# Changes to a minibinder against an L,D-TPase domain protein

The target is an L,D-TPase catalytic domain-containing protein from the PVC group.

Target sequence: MPFFEKAGVPWPARRLTLVGLKEERQLEVWGEDATGTLKLIRVYPVLGASGTIGPKLVEGDGQVPEGIYGIESLNPNSAFHLSLRVSYPNAFDLERAEEDGRHRPGSDIMIHGGTASAGCLAMGDETAEDLFVMAALTGPANVEVILSPCDLRVKQFLPPANAPVWTARLYQALETKMKALPPALKSSQHPPKKP

Starting minibinder: MIEILKKYLKKFKNFDDEEIELLEILAERIKENPDYFGFDDDGFPPDDDDDDDEDFLKKIIKIFADLIKRTYRKKIRKR

A model of the two together, with the target as the first chain:
């Protein structure tokens, strides 16, 4: 409510866009105002995220996926307090897996409470509560989740050397998507601190 | 679903009108897309009879009501 009011976004929002920045260890919450313009509502620290820069490729690799997703479900009965299930794999992931001859790209990607992660975003219990209530009231179908290696709005990116050749195409799509967000008064350019 | 929500509202009678409106919005979202809220059999076997929880649906509604009440009242007080 106060964060939504300050941003000029209705509470609950009609639509939300979550922007996860793996390198910066931040999750941005964007909401649609009355004119249909996305406004930055809040930035939360990520307290735990396993893996490195690069897309998720196979079940059990410990990677947080990179791409444009939605919320598949909300789980209020989680060992991690609360969880939002990300819609990984998406169509892009499945098509790339087939092209690469990969058969098990994985599943069970969450945004959740606590600080421990194995391919998920652990946000701490208070943030998980905020995100859960936001997603529930907006309607999970109206929540978009962008997961990015870093803030591609302000950084040049080089795909990891061992990443599939299509990773550059993925990162170009993520850059385009993120640059379509309106300008916002962001926090400083300081490197994000780990939880 | 609505009957379960009303039962929890009786238990938490100090909800104000705006908090009740948020719970009505929640009930609408659950009704529109129940599969998003974990009310199917995808890993929640609620066979335990607990004095606080009769089934899985009651537990979810209790959690949401508690979260909305704390989150909404906290934000009002900081205005």
């Amino acid at each position: 409510m106060p964060f939504f009011e300050k941003a000029g976004v209705p509470w609950p929002a009609r639509r939300l866009t979550l922007v996860g920045l793996k390198e910066e260890r931040q999750l941005e919450v964007w909401g649609e105002d009355a004119t249909g313009t996305l406004k930055l509502i809040r930035v939360y620290p990520v307290l735990g995220a396993s893996g490195t820069i690069g897309p998720k490729l196979v079940e059990g690799d410990g990677q947080v996926p990179e791409g444009i997703y939605g919320i598949e479900s909300l789980n209020p009965n989680s060992a991690f307090h609360l969880s939002l299930r990300v819609s990984y794999p998406n169509a892009f992931d499945l098509e790339r897996a087939e092209e690469d001859g990969r058969h098990r790209p994985g599943s069970d990607i969450m945004i959740h409470g606590g600080t421990a992660s194995a391919g998920c975003l652990a946000m701490g219990d208070e943030t998980a509560e905020d995100l859960f209530v936001m997603a529930a009231l907006t309607g999970p179908a109206n929540v978009e989740v962008i997961l990015s290696p870093c803030d591609l709005r302000v950084k040049q990116f080089l795909p990891p050397a061992n990443a599939p050749v299509w990773t550059a195409r993925l990162y170009q799509a993520l850059e385009t998507k993120m640059k379509a967000l309106p300008p916002a008064l962001k926090s400083s350019q300081h490197p994000p601190k780990k939880p | 679903m609505i009957e379960i929500l009303k039962k929890y509202l009786k238990k938490f009678k100090n909800f104000d009108d705006e908090e009740i409106e948020l719970l009505e919005i929640l009930a609408e979202r659950i009704k529109e897309n129940p599969d998003y809220f974990g009310f199917d059999d995808d890993g929640f076997p609620p066979d335990d009879d607990d004095d606080d929880d009769e089934d899985f649906l009651k537990k979810i509604i209790k959690i949401f009501a508690d979260l909305i009440k704390r989150t909404y009242r906290k934000k009002i007080r900081k205005r």

Every structure and every effect on binding described here was predicted by computation, and none was measured.

## Step 1: L26D/I63F/I68L

In the starting binder, Leu26 on helix 2 grazed target Ala136 and Leu137. On helix 3, Ile63 rested against target Pro76, and Ile68 had no steady partner.

The variant ranked far worse and was dropped. It could not be placed reliably on the target. A carboxylate beside nonpolar side chains may have been costly, as may a bulky ring at Pro76.

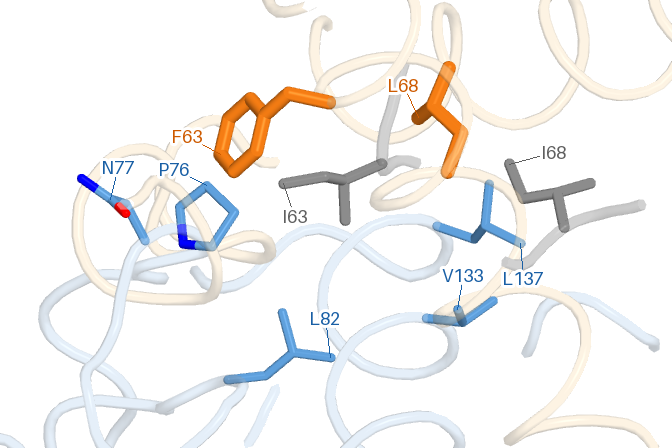
I63F and I68L laid onto the earlier pose, with old side chains gray, new ones orange and target residues, including Pro76, Val133 and Leu137, blue. Here and below, any dashes link polar atoms that lie close in one sampled model; the discussion ignores those that don't recur across predictions.

## Step 2: L26K/R29Q/I63K

Binder Leu26 and Ile63 became lysines. The remaining change replaced Arg29 on helix 2, which hydrogen-bonded to the target backbone at Leu137 and Thr138 and touched Leu137 and Gly139.

Computed binding went down sharply, and the starting design remained the current lead. Again no dependable pose emerged. Both lysines brought charge to nonpolar surroundings, where little would likely repay the loss of their hydration.

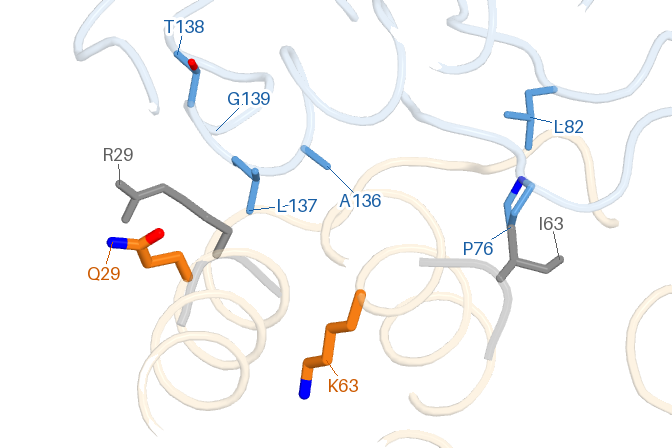
R29Q and I63K laid onto the earlier pose, near target Pro76, Leu137 and Thr138.

## Step 3: R29N/I60L

This step shortened binder Arg29, with its bonds to the target backbone, and changed Ile60, which met target Pro76 from helix 3.

The design ranked about the same and was not kept. Asn29 bonded to the backbone of target Ala136 and Leu137, while Leu60 made no lasting contact. Apparently neither arginine itself nor the contact from position 60 was essential.

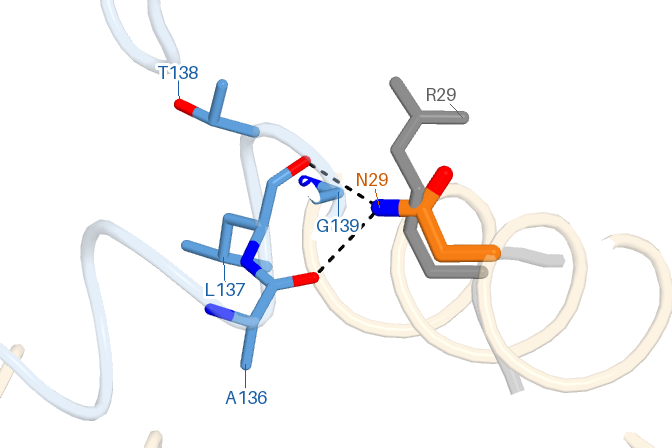
R29N beside target Ala136, Leu137, Thr138 and Gly139.

## Step 4: K74R

Lys74, on binder helix 3, had no steady contact with the target.

With arginine there, computed binding went up, and the variant became the current lead. Arg74 formed salt bridges with target Glu126, Glu129 and Asp130, also lying against Glu126 and bonding to its backbone. Elsewhere, binder Leu22 gained contact with target Trp11 and Leu137, and binder Leu67 with Phe132, while Ile60 left Pro76. Since the charge was unchanged, the gain probably came from geometry: the broad guanidinium group can engage several neighbouring acids at once.

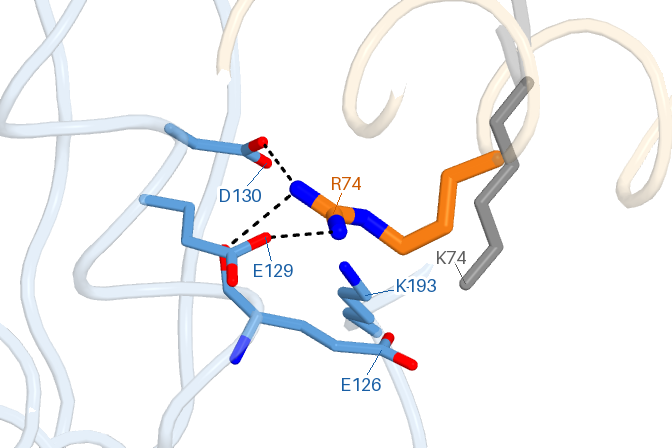
K74R near target Glu126, Glu129 and Asp130, with the old binder laid onto the new pose.

## Step 5: R79S

Arg79, the binder's C-terminal residue, had no regular partner on the target.

Computed binding held about level, so the current lead stayed. Ser79 found no partner either, suggesting that this position contributed little.

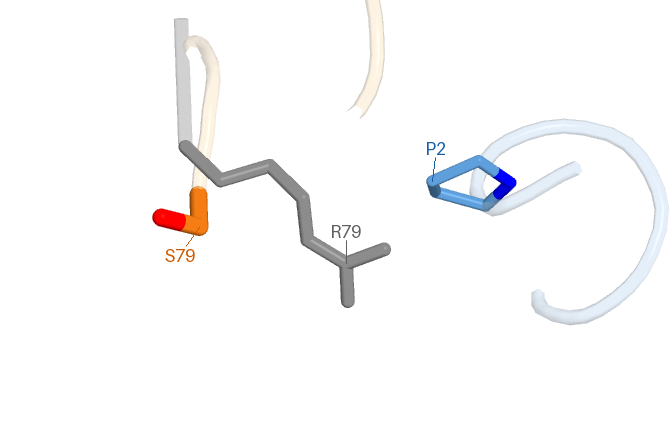
R79S with target Pro2.

## Step 6: G38V/T71I

Gly38, in the binder loop between helices 2 and 3, brushed target Leu74 and Asn75. Thr71 on helix 3 leaned on target Glu129.

The pair ranked better and was carried forward. Val38 made a backbone-to-backbone hydrogen bond with Leu74, and Ile71 kept Glu129 while adding target Met1 and Val133. Valine may have restrained the loop in a bonding conformation, and isoleucine may have buried more nonpolar surface. Their contributions were not separated.

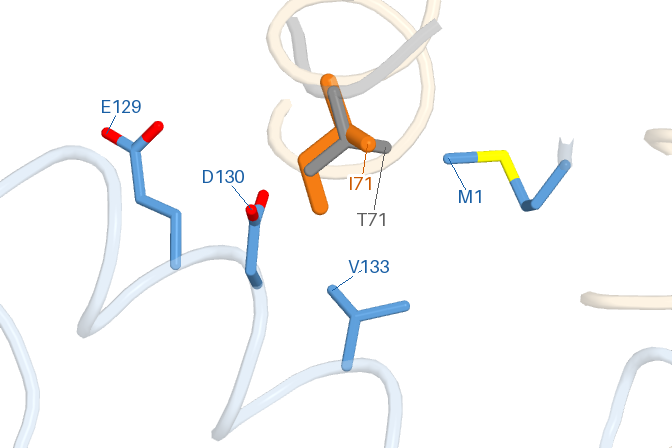
T71I among target Met1, Glu129, Asp130 and Val133.

## Step 7: L22V/L26I/K75D

Binder Leu22 touched target Trp11 and Leu137, and Leu26 lay at the edge of contact with Ala136 and Leu137. Lys75 on helix 3 met target Met1 and Pro2 and paired with Asp130, but sat near the like charge of target Arg42.

The ranking hardly moved, and the changes were set aside. Val22 and Ile26 both touched Leu137, while Asp75 retained only Met1 and Pro2. Relief of the repulsion from Arg42 may have offset the lost salt bridge.

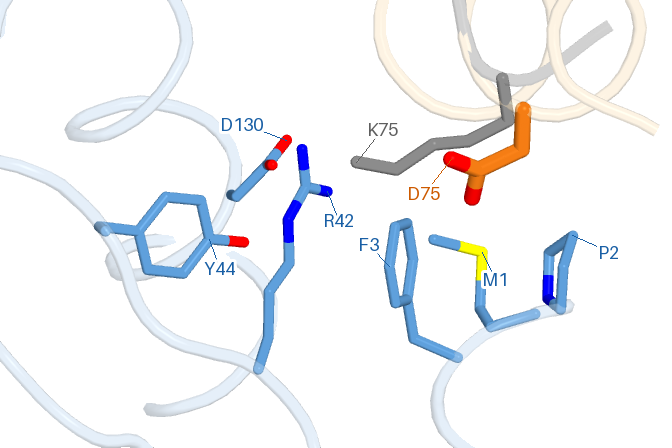
K75D with target Met1, Pro2, Arg42 and Asp130.

## Step 8: K31L/F39V/F64L

Lys31 on binder helix 2 had no steady contact. Phe39 in the loop lay on target Pro76, and Phe64 on helix 3 covered target Val133, Ala136 and Leu137.

Computed binding was essentially unchanged, and the current lead was retained. Neither Leu31 nor Val39 engaged the target, but Leu64 settled against Phe132 and Ala136. A smaller hydrophobic side chain thus seemed adequate on this target helix.

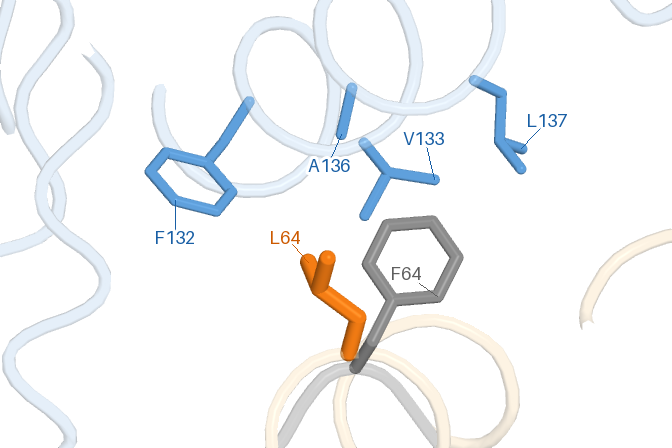
F64L against target Phe132, Val133, Ala136 and Leu137.

## Step 9: I25F/I63V/I71M

Three binder isoleucines were replaced. Ile25 on helix 2 contacted target Pro12 and Leu137, Ile63 contacted Pro76, and Ile71 contacted Met1, Glu129 and Val133.

This combination ranked worse and was discarded. Phe25 and Val63 kept their predecessors' partners, while Met71 exchanged Glu129 for target Trp11 and Asp130. The contacts offer no clear explanation, though a poorer fit or methionine's flexibility could have contributed.

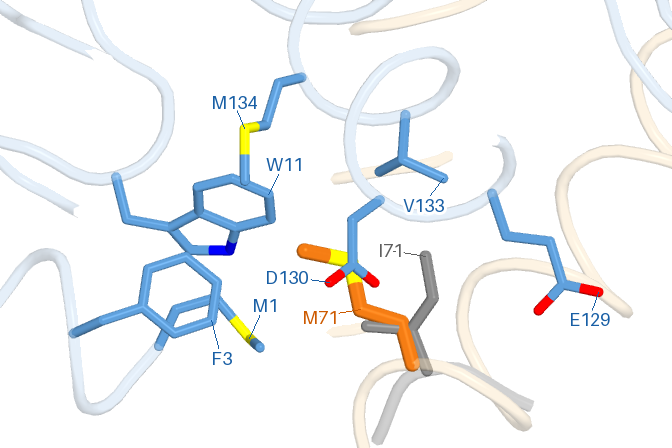
I71M among target Met1, Trp11, Glu129, Asp130 and Val133.

## Step 10: F39V

The change at binder Phe39, whose ring rested on target Pro76, was now made alone.

It ranked about level with the current lead and was not adopted. Val39 lost the proline contact, while binder Arg29 regained its packing against target Leu137. As in step 8, the ring appeared dispensable.

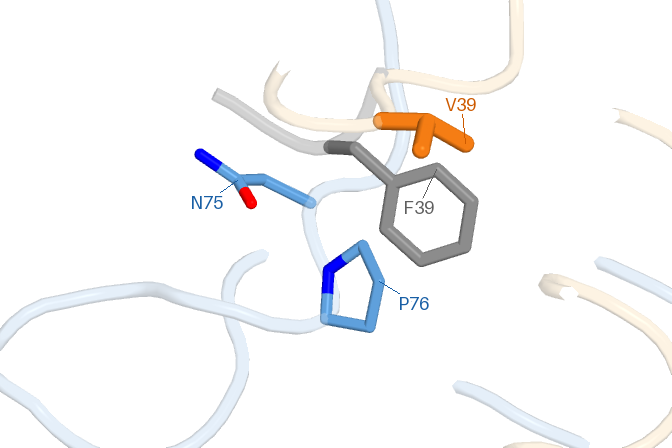
F39V near target Asn75 and Pro76.

## Step 11: L26V/R29M/F37Y

Binder Leu26 skimmed target Ala136 and Leu137, and Arg29 bonded to the backbone of Leu137 and Thr138 while touching Gly139. In the binder loop, Phe37 lay against target Leu74 and Pro140.

No real change in computed binding followed, and the current lead stood. Val26 touched Leu137, Met29 kept only Gly139, and Tyr37 kept only Leu74. The hydrogen bonds from position 29 were probably worth little, unless the other changes compensated.

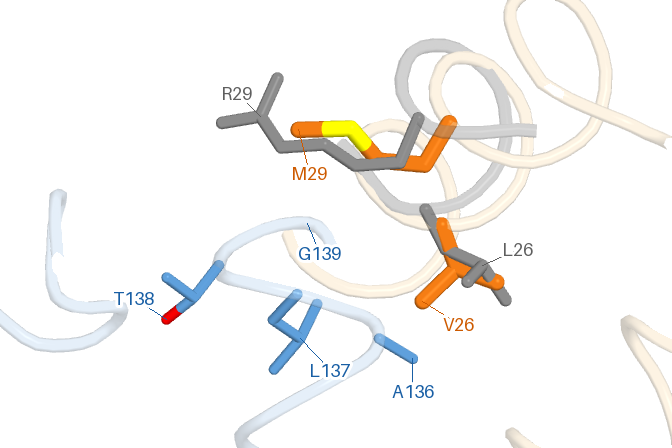
R29M and L26V beside target Ala136, Leu137, Thr138 and Gly139.

## Step 12: D40S/L67M/R74D

Asp40 in the binder loop bonded through its backbone to target Asn75. Leu67 on helix 3 nestled among target Leu82, Glu129, Phe132 and Val133, and Arg74 bridged Glu126, Glu129 and Asp130.

Computed binding went down steeply, and the variant was dropped. Asp74 had no steady contact, Met67 retained only Val133, and Ser40 merely grazed target Asn75 and Asn77. Reversing the charge that faced the acidic cluster was the likeliest cause, although thinner packing at position 67 may have added to it.

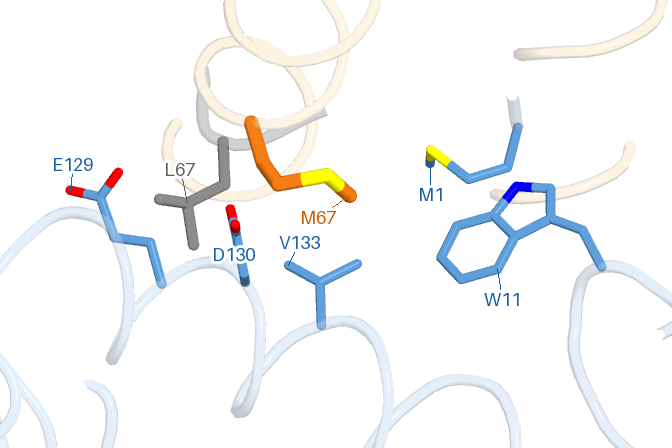
L67M near target Glu129 and Val133, with the old binder laid onto the new pose.

## Step 13: L23I/Y36K/K78R

Tyr36 in the binder loop touched target Glu72, Pro140 and Ala141 and shared a backbone hydrogen bond with Leu74. Binder Leu23 had no stable contact, and Lys78 only just reached target Glu126.

The design ranked better and became the current lead. Lys36 kept the Leu74 bond and the contacts with Pro140 and Ala141, and added hydrogen bonds to the backbone of target Ile71 and Glu72. An ammonium group suits such carbonyl oxygens. Since Ile23 and Arg78 made no steady contacts, Lys36 is the plausible source of the gain, though it was never tested alone.

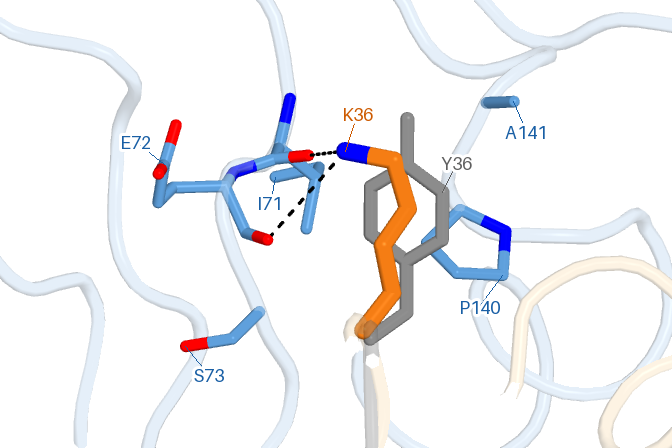
Y36K with target Ile71, Glu72, Pro140 and Ala141.

## Step 14: F64Q/I76V

Binder Phe64 covered target Val133, Ala136 and Leu137, whereas Ile76, further along helix 3, had no consistent partner.

The result ranked far worse and was not kept. Gln64 touched only target Phe132, and Val76 scarcely reached Met1. Binder Tyr72 also lost its hydrogen bond to target Trp11, and Arg74 its bond to the Glu126 backbone. Because leucine had been tolerated at position 64, a polar amide on this hydrophobic surface is a likelier explanation than the missing ring.

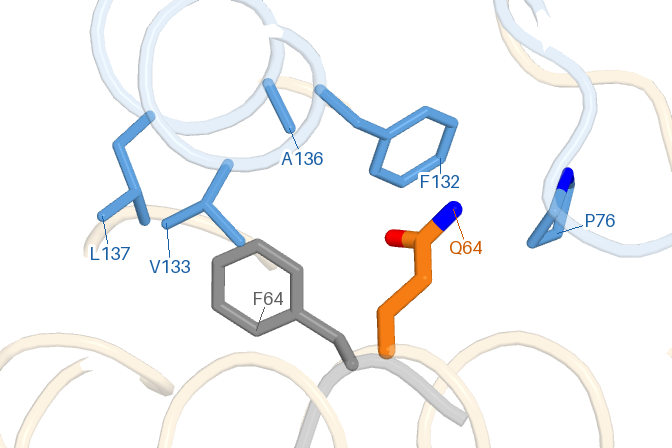
F64Q against target Phe132, Val133, Ala136 and Leu137.

## Step 15: L22I/R29H/K36F

Binder Leu22 contacted target Trp11 and Leu137. The side chains of Arg29 and Lys36 both bonded to the target backbone, the former at Leu137 and Thr138, the latter at Ile71 and Glu72.

Computed binding went down by a wide margin, leaving the current lead in place. Ile22 lost Trp11, His29 lost the Thr138 bond, and Phe36 could not replace lysine's side-chain bonds. Binder Ile25 and Phe64 also parted from target Leu137. Phe36 had the same partners as the earlier tyrosine, so a fall this large may reflect several losses together.

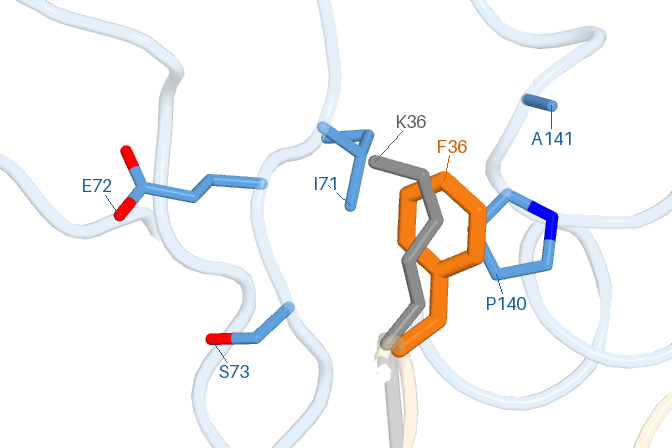
K36F with target Ile71, Glu72, Pro140 and Ala141.

## Step 16: F37A/V38H/R74N

Binder Phe37 sat against target Leu74, Ala136 and Pro140. Val38 touched target Ser73 and Asn75 and bonded to the Leu74 backbone, while binder Arg74 held the acidic cluster.

The variant ranked far worse and was abandoned. No trustworthy pose was obtained. Removing both the loop's hydrophobic ring and the arginine's charge probably weakened two separate parts of the interface, and the role of His38 is unknown.

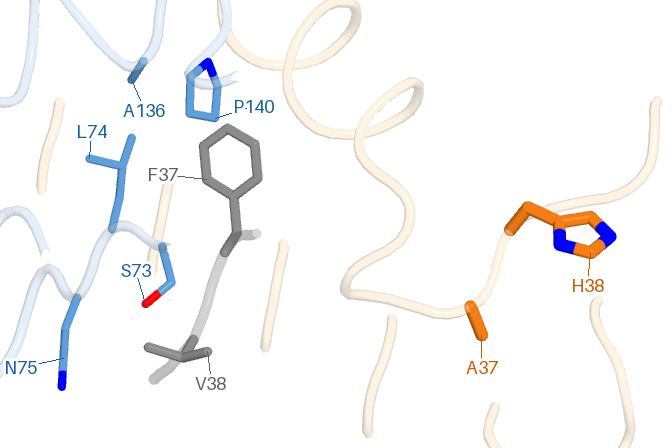
V38H and F37A laid onto the earlier pose, near target Ser73, Leu74, Asn75 and Pro140.

## Step 17: K36E/D41E/R70Y

Binder Lys36 donated hydrogen bonds to the backbone of target Ile71 and Glu72. Asp41 in the same loop lightly touched target Asn75 and Ser78, and Arg70 on helix 3 formed a salt bridge with target Glu129.

Computed binding went down greatly, and none of the changes was retained. Glu36 kept its backbone bond to target Leu74 but lost those to Ile71 and Glu72, and neither Glu41 nor Tyr70 held a contact. A carboxylate cannot donate to carbonyls, and losing the salt bridge likely compounded the cost.

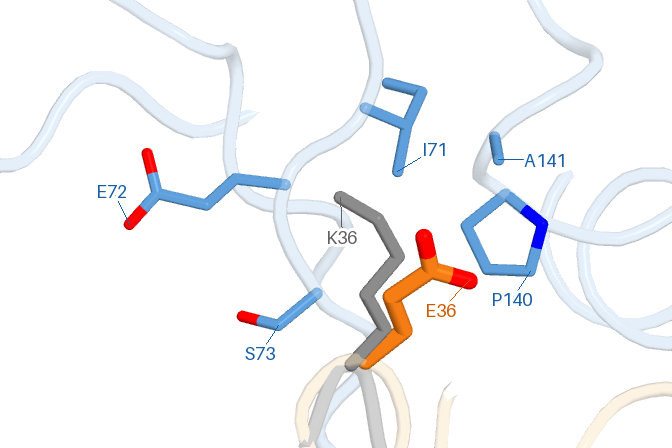
K36E with target Ile71, Glu72, Pro140 and Ala141.

## The resulting design

The best design came from step 13. It carried L23I/Y36K/G38V/T71I/K74R/K78R and ranked far better than the start, with a confidently predicted interface.

Final sequence: MIEILKKYLKKFKNFDDEEIELIEILAERIKENPDKFVFDDDGFPPDDDDDDDEDFLKKIIKIFADLIKRIYRRKIRRR

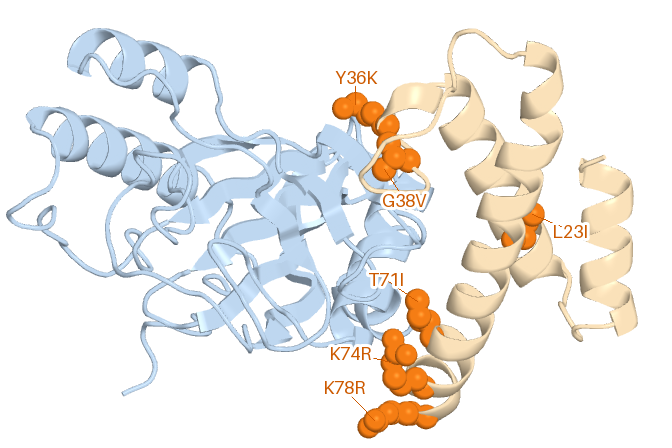
The whole final complex, with the target pale blue, the binder pale orange and side chains that differ from the start as orange spheres.

## What the predictions favor

The predictions favor a hydrophobic binder face against target Phe132, Val133, Ala136 and Leu137. Binder Phe64, Leu67 and Ile71 supply it, flanked by Leu22 and Ile25, and leucine appears acceptable at position 64. Nearby, Ile63 covers target Pro76. Every variant that replaced it ranked lower, though always with other changes present.

Opposite target Glu126, Glu129 and Asp130, they favor positive charge. Arginine at binder position 74 was the only gain traced to a single change, and Arg70 adds a further salt bridge.

In the binder loop, they favor a hydrogen-bond donor such as lysine at 36, an aromatic ring at 37 and valine at 38, with the backbones of 36 and 38 bonded to target Leu74. Binder positions 39 and 79 seem permissive, and position 29 tolerated asparagine or methionine.

The changes to avoid, all inferred from combined changes, are charged residues at binder positions 26 and 63, a polar residue at 64, loss of the ring at 37, phenylalanine or glutamate at 36, and removal of the positive charge at 70 or 74.